The target was a very-short-patch-repair endonuclease from Flavobacteriaceae.

Here is its sequence: MHGEAKSDKFAFAEYLRKNATPEETKLWEYLKQRPKGYKFRRQHPFNDYILDFYCHRAKLSIEIDGPIHSTQKQYDKDRTSVINEYGISEIRFSNEEIRTNFRKVKETIIATITSITKNHSL

And here is the 69-residue minibinder at the start: MSKRLIELLELRKRYRRFLAMLQVYYEREMSKPESERDKEYVEFLEKSIARFKRLIKEVEELIKKEAAQ

Every structure here was a computer model, and every effect on binding was predicted from those models rather than measured.

The first step was Phe18→Lys, in the binder's first helix, where the phenylalanine lay against the target's Pro45, Asp48, Tyr49 and Ile50. This was predicted to weaken binding greatly. The variant had no reliable position on the target, probably because a flexible, charged chain was a poor substitute for a ring on this largely nonpolar patch.

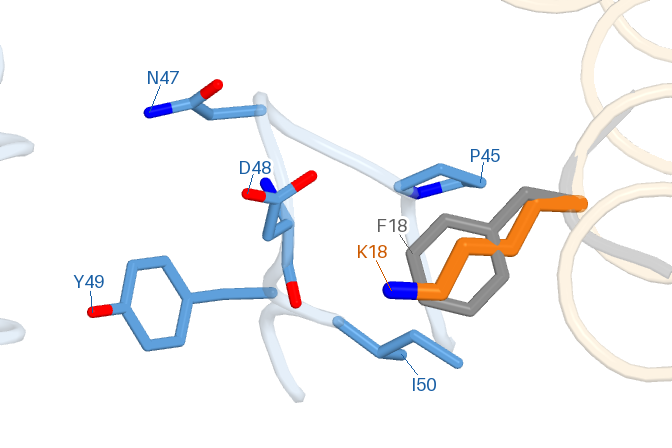
Phe18→Lys overlaid on the earlier pose, with the old side chain gray, the new one orange, and target residues Pro45, Asp48, Tyr49 and Ile50 blue. Dashes in these pictures mark polar contacts in a single prediction; the text follows the consensus of the predictions, so the two can differ.

Over in the second helix came Tyr41→Gln. The tyrosine had hydrogen-bonded to the target's Arg41 and His44, resting against both and against His56. The predicted loss was large, and no dependable complex emerged. Glutamine could offer hydrogen bonds, but presumably lacked the reach and broad face of tyrosine.

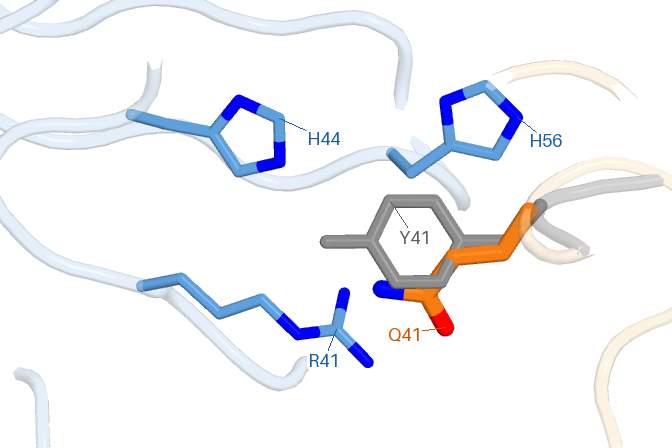
Tyr41→Gln overlaid on the earlier pose, beside target Arg41, His44 and His56.

Leu22→Tyr changed a first-helix residue that sat against the target's Pro45. The variant was predicted to bind far more tightly, and it became the working design. Tyrosine kept the proline contact and added a hydrogen bond to the backbone of target Asn47, a combination that likely anchored the helix. Elsewhere, binder Arg16, Tyr25 and Phe52 picked up contacts with target Glu4, Pro45 and Asn47, respectively.

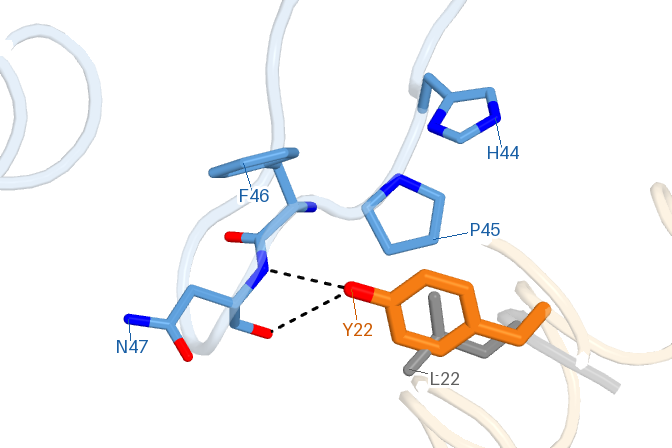
Leu22→Tyr with target His44, Pro45, Phe46 and Asn47.

In the binder's loop, Asp38→Glu lengthened a side chain that only grazed the target's His56. This brought a predicted gain and was carried forward. Glutamate formed a salt bridge with target Arg41, its extra carbon apparently bringing the charge within reach. The gain came even though binder Tyr25 lost its contact with target Pro45 and binder Lys32 drew near the like-charged target Arg34.

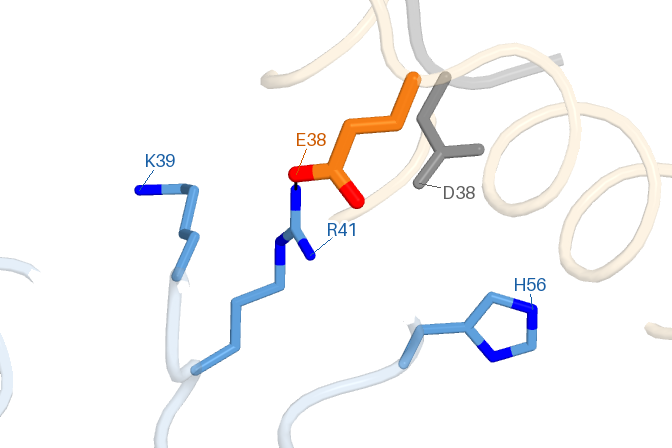
Asp38→Glu with target Lys39, Arg41 and His56.

Tyr41→Phe removed just the hydroxyl from the binder ring that met the target's Arg41, His44 and His56. Binding was predicted to be much weaker. The binder adopted a different pose, with the phenylalanine against target Phe12, Tyr15, Leu16 and Asn19. That suggested the tyrosine's hydrogen bonds helped determine where the whole binder sat.

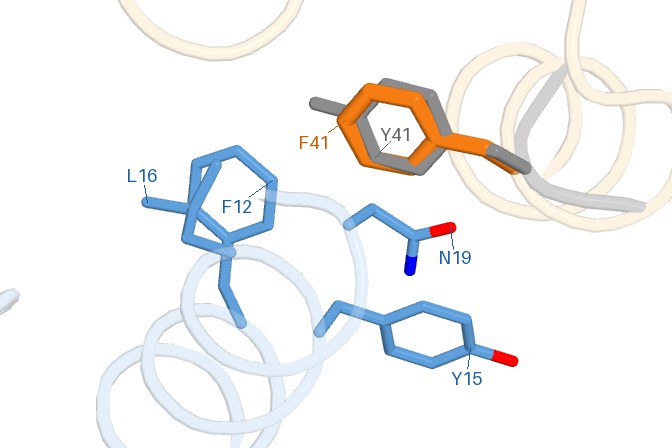
Tyr41→Phe, with the binders superimposed, beside target Phe12, Tyr15, Leu16 and Asn19.

The same exchange followed in the first helix, Tyr25→Phe. This tyrosine touched the target's Phe12, Arg41 and His44 and hydrogen-bonded to the backbone of its Arg42. The mutation was predicted to strengthen binding, and it joined the working design. The hydrogen bond was gone, but the ring kept its other neighbours and added target Gln43 and Pro45, while binder Glu27 settled against target Lys9. Here, snug packing seemed to be worth more than the hydroxyl.

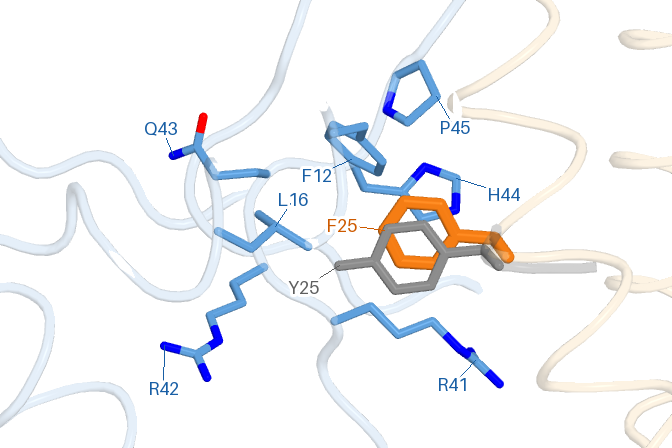
Tyr25→Phe among target Phe12, Arg41, Arg42, Gln43, His44 and Pro45.

Lys13→Arg altered a first-helix residue with no consistent partner on the target. Predicted binding was essentially unchanged, so lysine stayed. Arginine found no lasting partner either, which probably explained why trading one positive charge for another mattered so little.

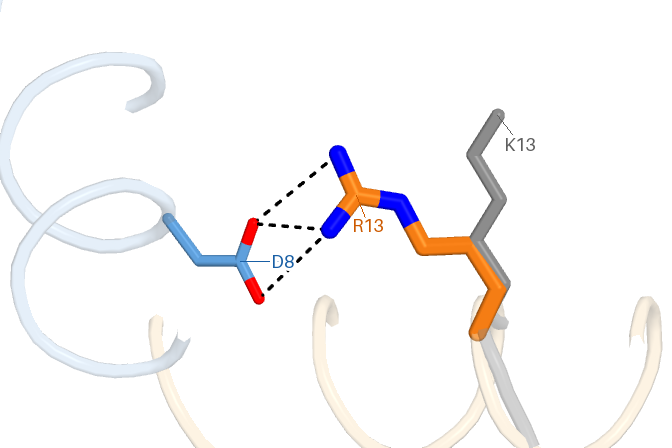
Lys13→Arg with target Asp8.

A turn along the helix, Arg16→Tyr replaced a residue that formed a salt bridge with the target's Glu4. The variant was predicted to bind about as well, and was not kept. Tyrosine made no persistent contact, and binder Ala20, Met21 and Val24 lost their respective contacts with target Asp8, Phe12 and Lys9. The contacts did not explain why those losses cost so little.

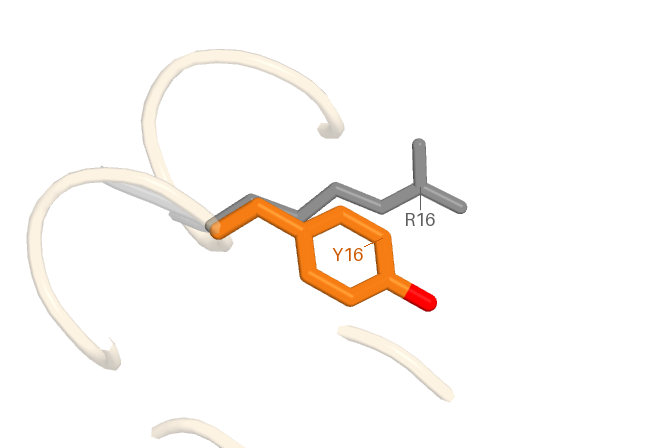
Arg16→Tyr, with the binders superimposed and no target residue near enough to draw.

Back in the loop, Glu38→Ile put a branched hydrocarbon in place of the acid paired with the target's Arg41. The result was a large predicted loss. The binder could not be placed with confidence, plausibly because isoleucine offered nothing to this positively charged part of the target.

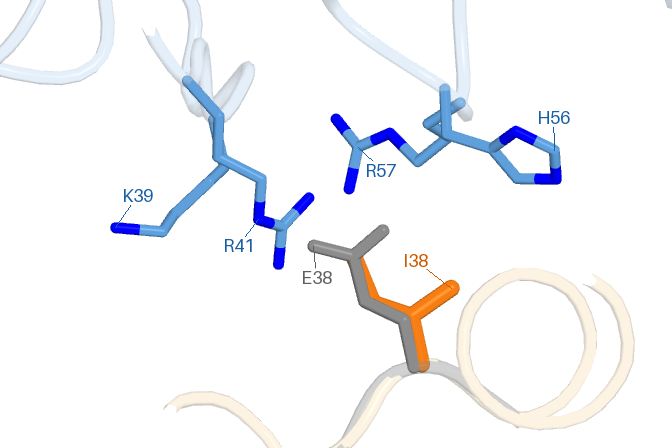
Glu38→Ile overlaid on the earlier pose, near target Lys39, Arg41, His56 and Arg57.

Glu38→Asn exchanged that same partner of target Arg41 for a polar, neutral residue. It was predicted to weaken binding sharply, again leaving no trustworthy pose. Since the similarly sized aspartate had supported a pose in earlier designs without the salt bridge, the negative charge itself appeared to matter.

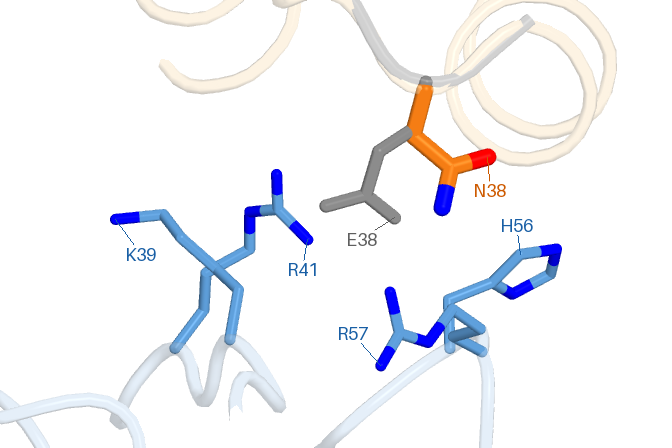
Glu38→Asn overlaid on the earlier pose, near target Lys39, Arg41, His56 and Arg57.

The next step, Tyr41→Leu, returned to the binder ring lying against the target's Arg41, His44 and His56. This variant was predicted to bind far more weakly. No convincing arrangement was found, and with neither ring nor hydroxyl, hydrophobic bulk alone seemed insufficient.

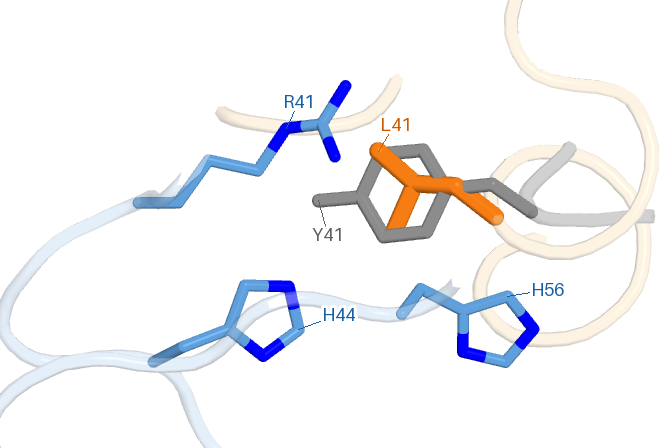
Tyr41→Leu overlaid on the earlier pose, beside target Arg41, His44 and His56.

Phe18→Gly removed the binder side chain covering the target's Pro45, Asp48, Tyr49 and Ile50. Predicted binding fell steeply. Glycine merely brushed target Asn47. Its neighbours adjusted, with binder Arg14 trading a backbone hydrogen bond for a salt bridge at target Asp48, but such changes apparently could not replace the ring. Glycine may also have loosened the helix.

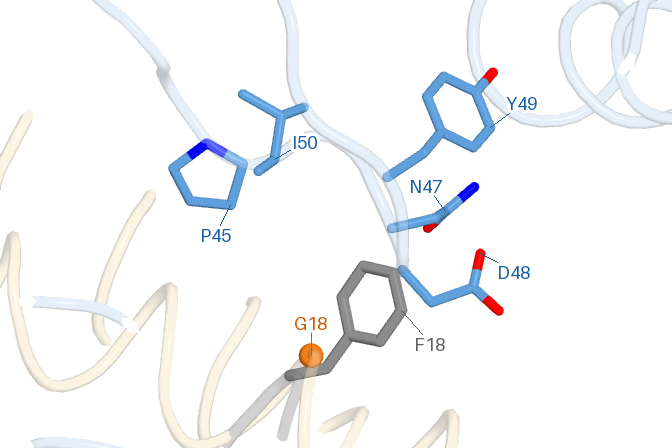
Phe18→Gly with target Pro45, Asn47, Asp48, Tyr49 and Ile50.

In the second helix, Leu45→Ser changed a residue that made only glancing contact with the target's His44. A large predicted loss followed, with no reliable pose. So light a contact did not account for it. Perhaps the leucine supported the binder's own fold or held nearby rings in place.

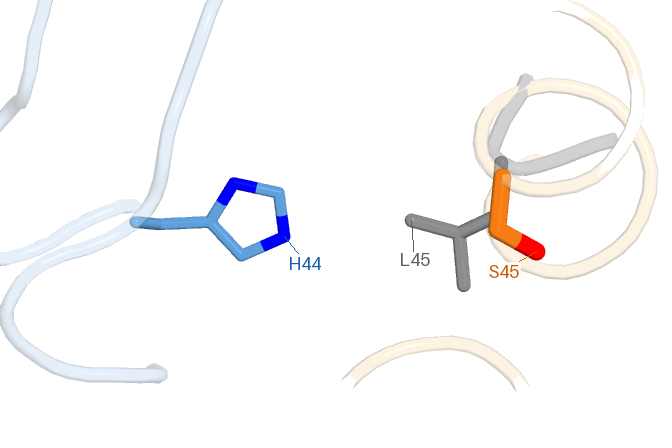
Leu45→Ser overlaid on the earlier pose, beside target His44.

Next door, Phe44→Val shortened a binder side chain nestled against the target's His44, Phe46 and His56. This was predicted to weaken binding. Valine only skimmed His56 and was probably too small to span those aromatic residues, although binder Glu40 gained a hydrogen bond to that same histidine.

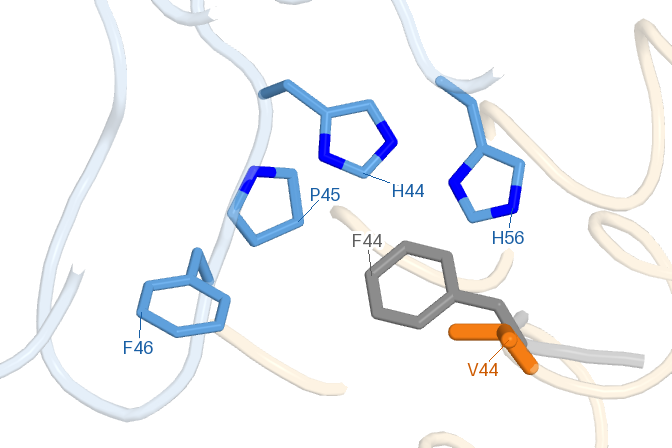
Phe44→Val with target His44, Pro45, Phe46 and His56.

Phe44→Asn put a small amide where the ring had met the target's His44, Phe46 and His56. It too was predicted to bind more weakly. Asparagine scarcely reached His56. With a polar and a nonpolar replacement faring alike, the missing ring was the likely common cause.

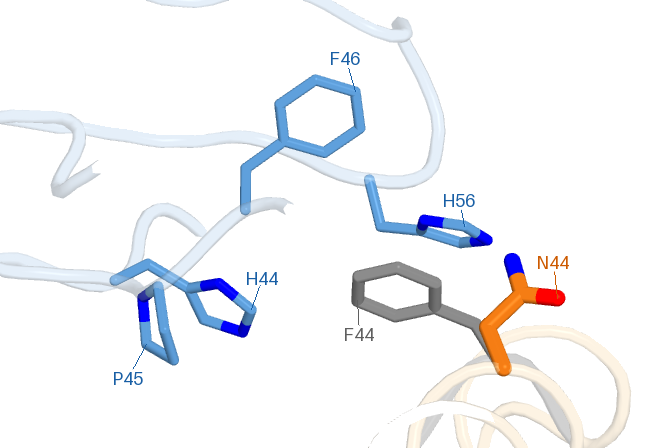
Phe44→Asn with target His44, Pro45, Phe46 and His56.

Glu29→Gln neutralized a first-helix residue that formed a salt bridge with the target's Arg41. The outcome was a predicted loss. Glutamine, though nearly the same shape, hardly engaged the arginine, which pointed to charge as the useful feature.

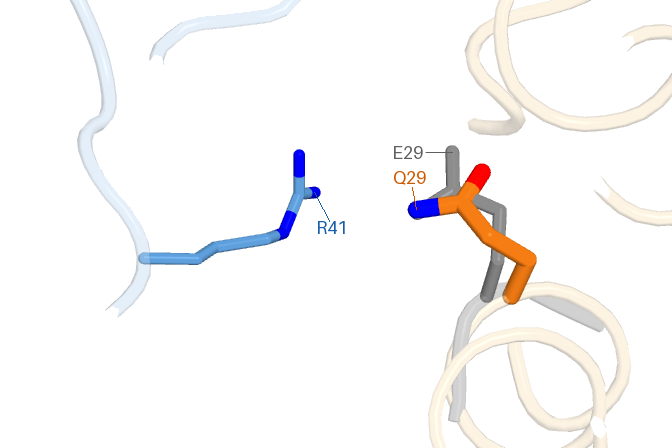
Glu29→Gln, with the binders superimposed, beside target Arg41.

Tyr22→Gly took away the binder side chain that lay on target Pro45 and bonded to the backbone of target Asn47. The mutation was predicted to weaken binding greatly. Glycine kept only a faint contact with the proline, the pose shifted, and binder Ala20 and Val24 parted from target Asp8 and Phe12. That fitted the idea of tyrosine anchoring the helix.

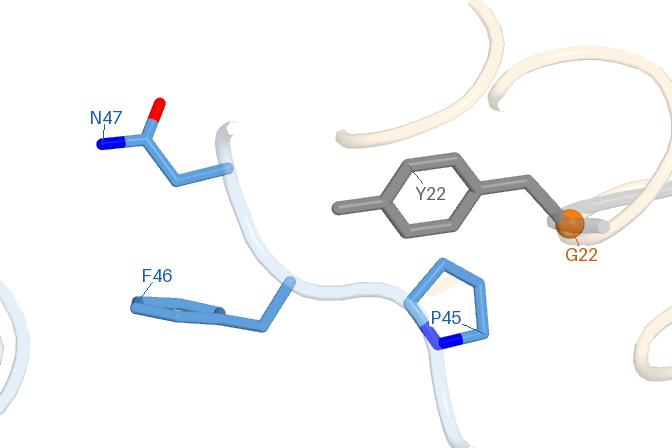
Tyr22→Gly with target Pro45, Phe46 and Asn47.

Phe18→His placed a smaller, more polar ring where phenylalanine contacted the target's Pro45, Asp48, Tyr49 and Ile50. The predicted loss was large. Histidine still touched Pro45 and Asp48 and hydrogen-bonded to the Tyr49 backbone, but no longer packed against Tyr49 or Ile50. Binder Arg14 and Arg51 also lost their bonds to target Asp48. Taken with lysine and glycine, this suggested that the patch favored a large nonpolar ring.

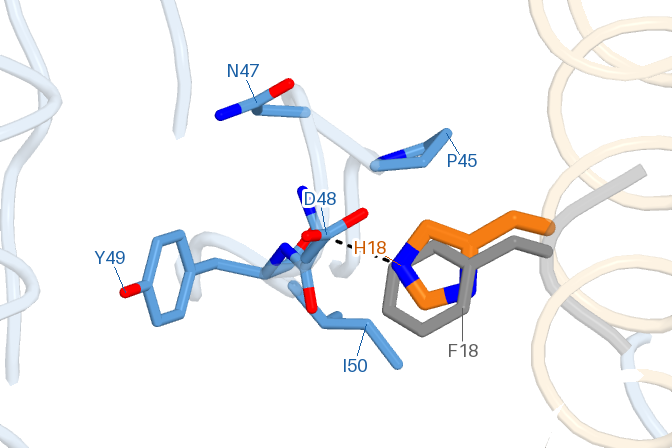
Phe18→His with target Pro45, Asp48, Tyr49 and Ile50.

Tyr41→His changed the binder ring that hydrogen-bonded to target Arg41 and His44 and leaned on target His56. Much weaker binding was predicted, and the pose was uncertain. Histidine was both aromatic and able to hydrogen-bond, but probably could not reach as far as the tyrosine hydroxyl.

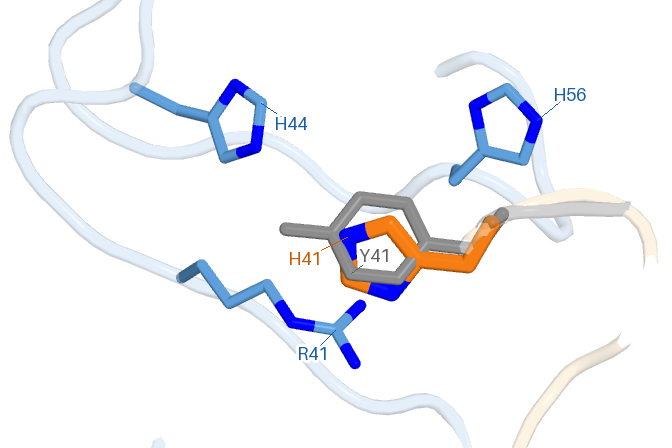
Tyr41→His overlaid on the earlier pose, beside target Arg41, His44 and His56.

So the best design overall was Leu22→Tyr/Tyr25→Phe/Asp38→Glu. It was predicted to bind far more tightly than the starting design, through a confidently modelled interface.

Here is its sequence: MSKRLIELLELRKRYRRFLAMYQVFYEREMSKPESEREKEYVEFLEKSIARFKRLIKEVEELIKKEAAQ

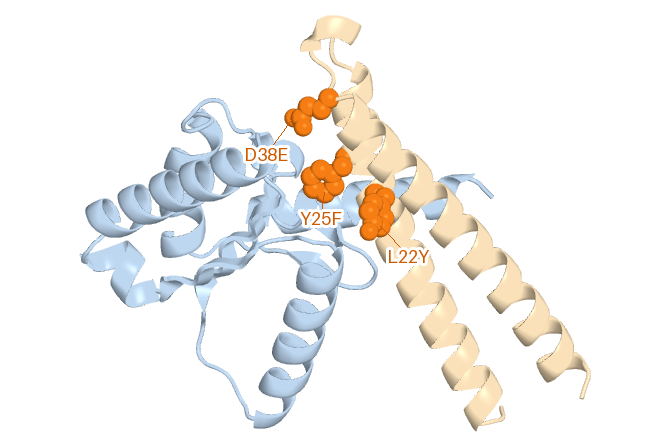
The whole final complex, with the target pale blue, the binder pale orange, and the Leu22→Tyr/Tyr25→Phe/Asp38→Glu side chains as orange spheres.

What, then, did this target want from a binder? The predictions favored aromatic rings along the target's stretch from Arg41 to Ile50. Phenylalanine suited binder positions 18, 25 and 44, where the job appeared to be packing. Tyrosine suited positions 22 and 41, where packing came with hydrogen bonds. The predictions also favored glutamates at binder positions 29 and 38, both paired with the target's Arg41, and leucine at 45 despite its slight contact. Binder positions 13 and 16 each tolerated the one substitution tried.

The things to avoid, by these predictions, were shrinking those rings or that leucine, making position 18 polar, and neutralizing either glutamate. Nor were tyrosine and phenylalanine interchangeable: removing the hydroxyl gave a predicted gain at binder position 25 and a large predicted loss at position 41.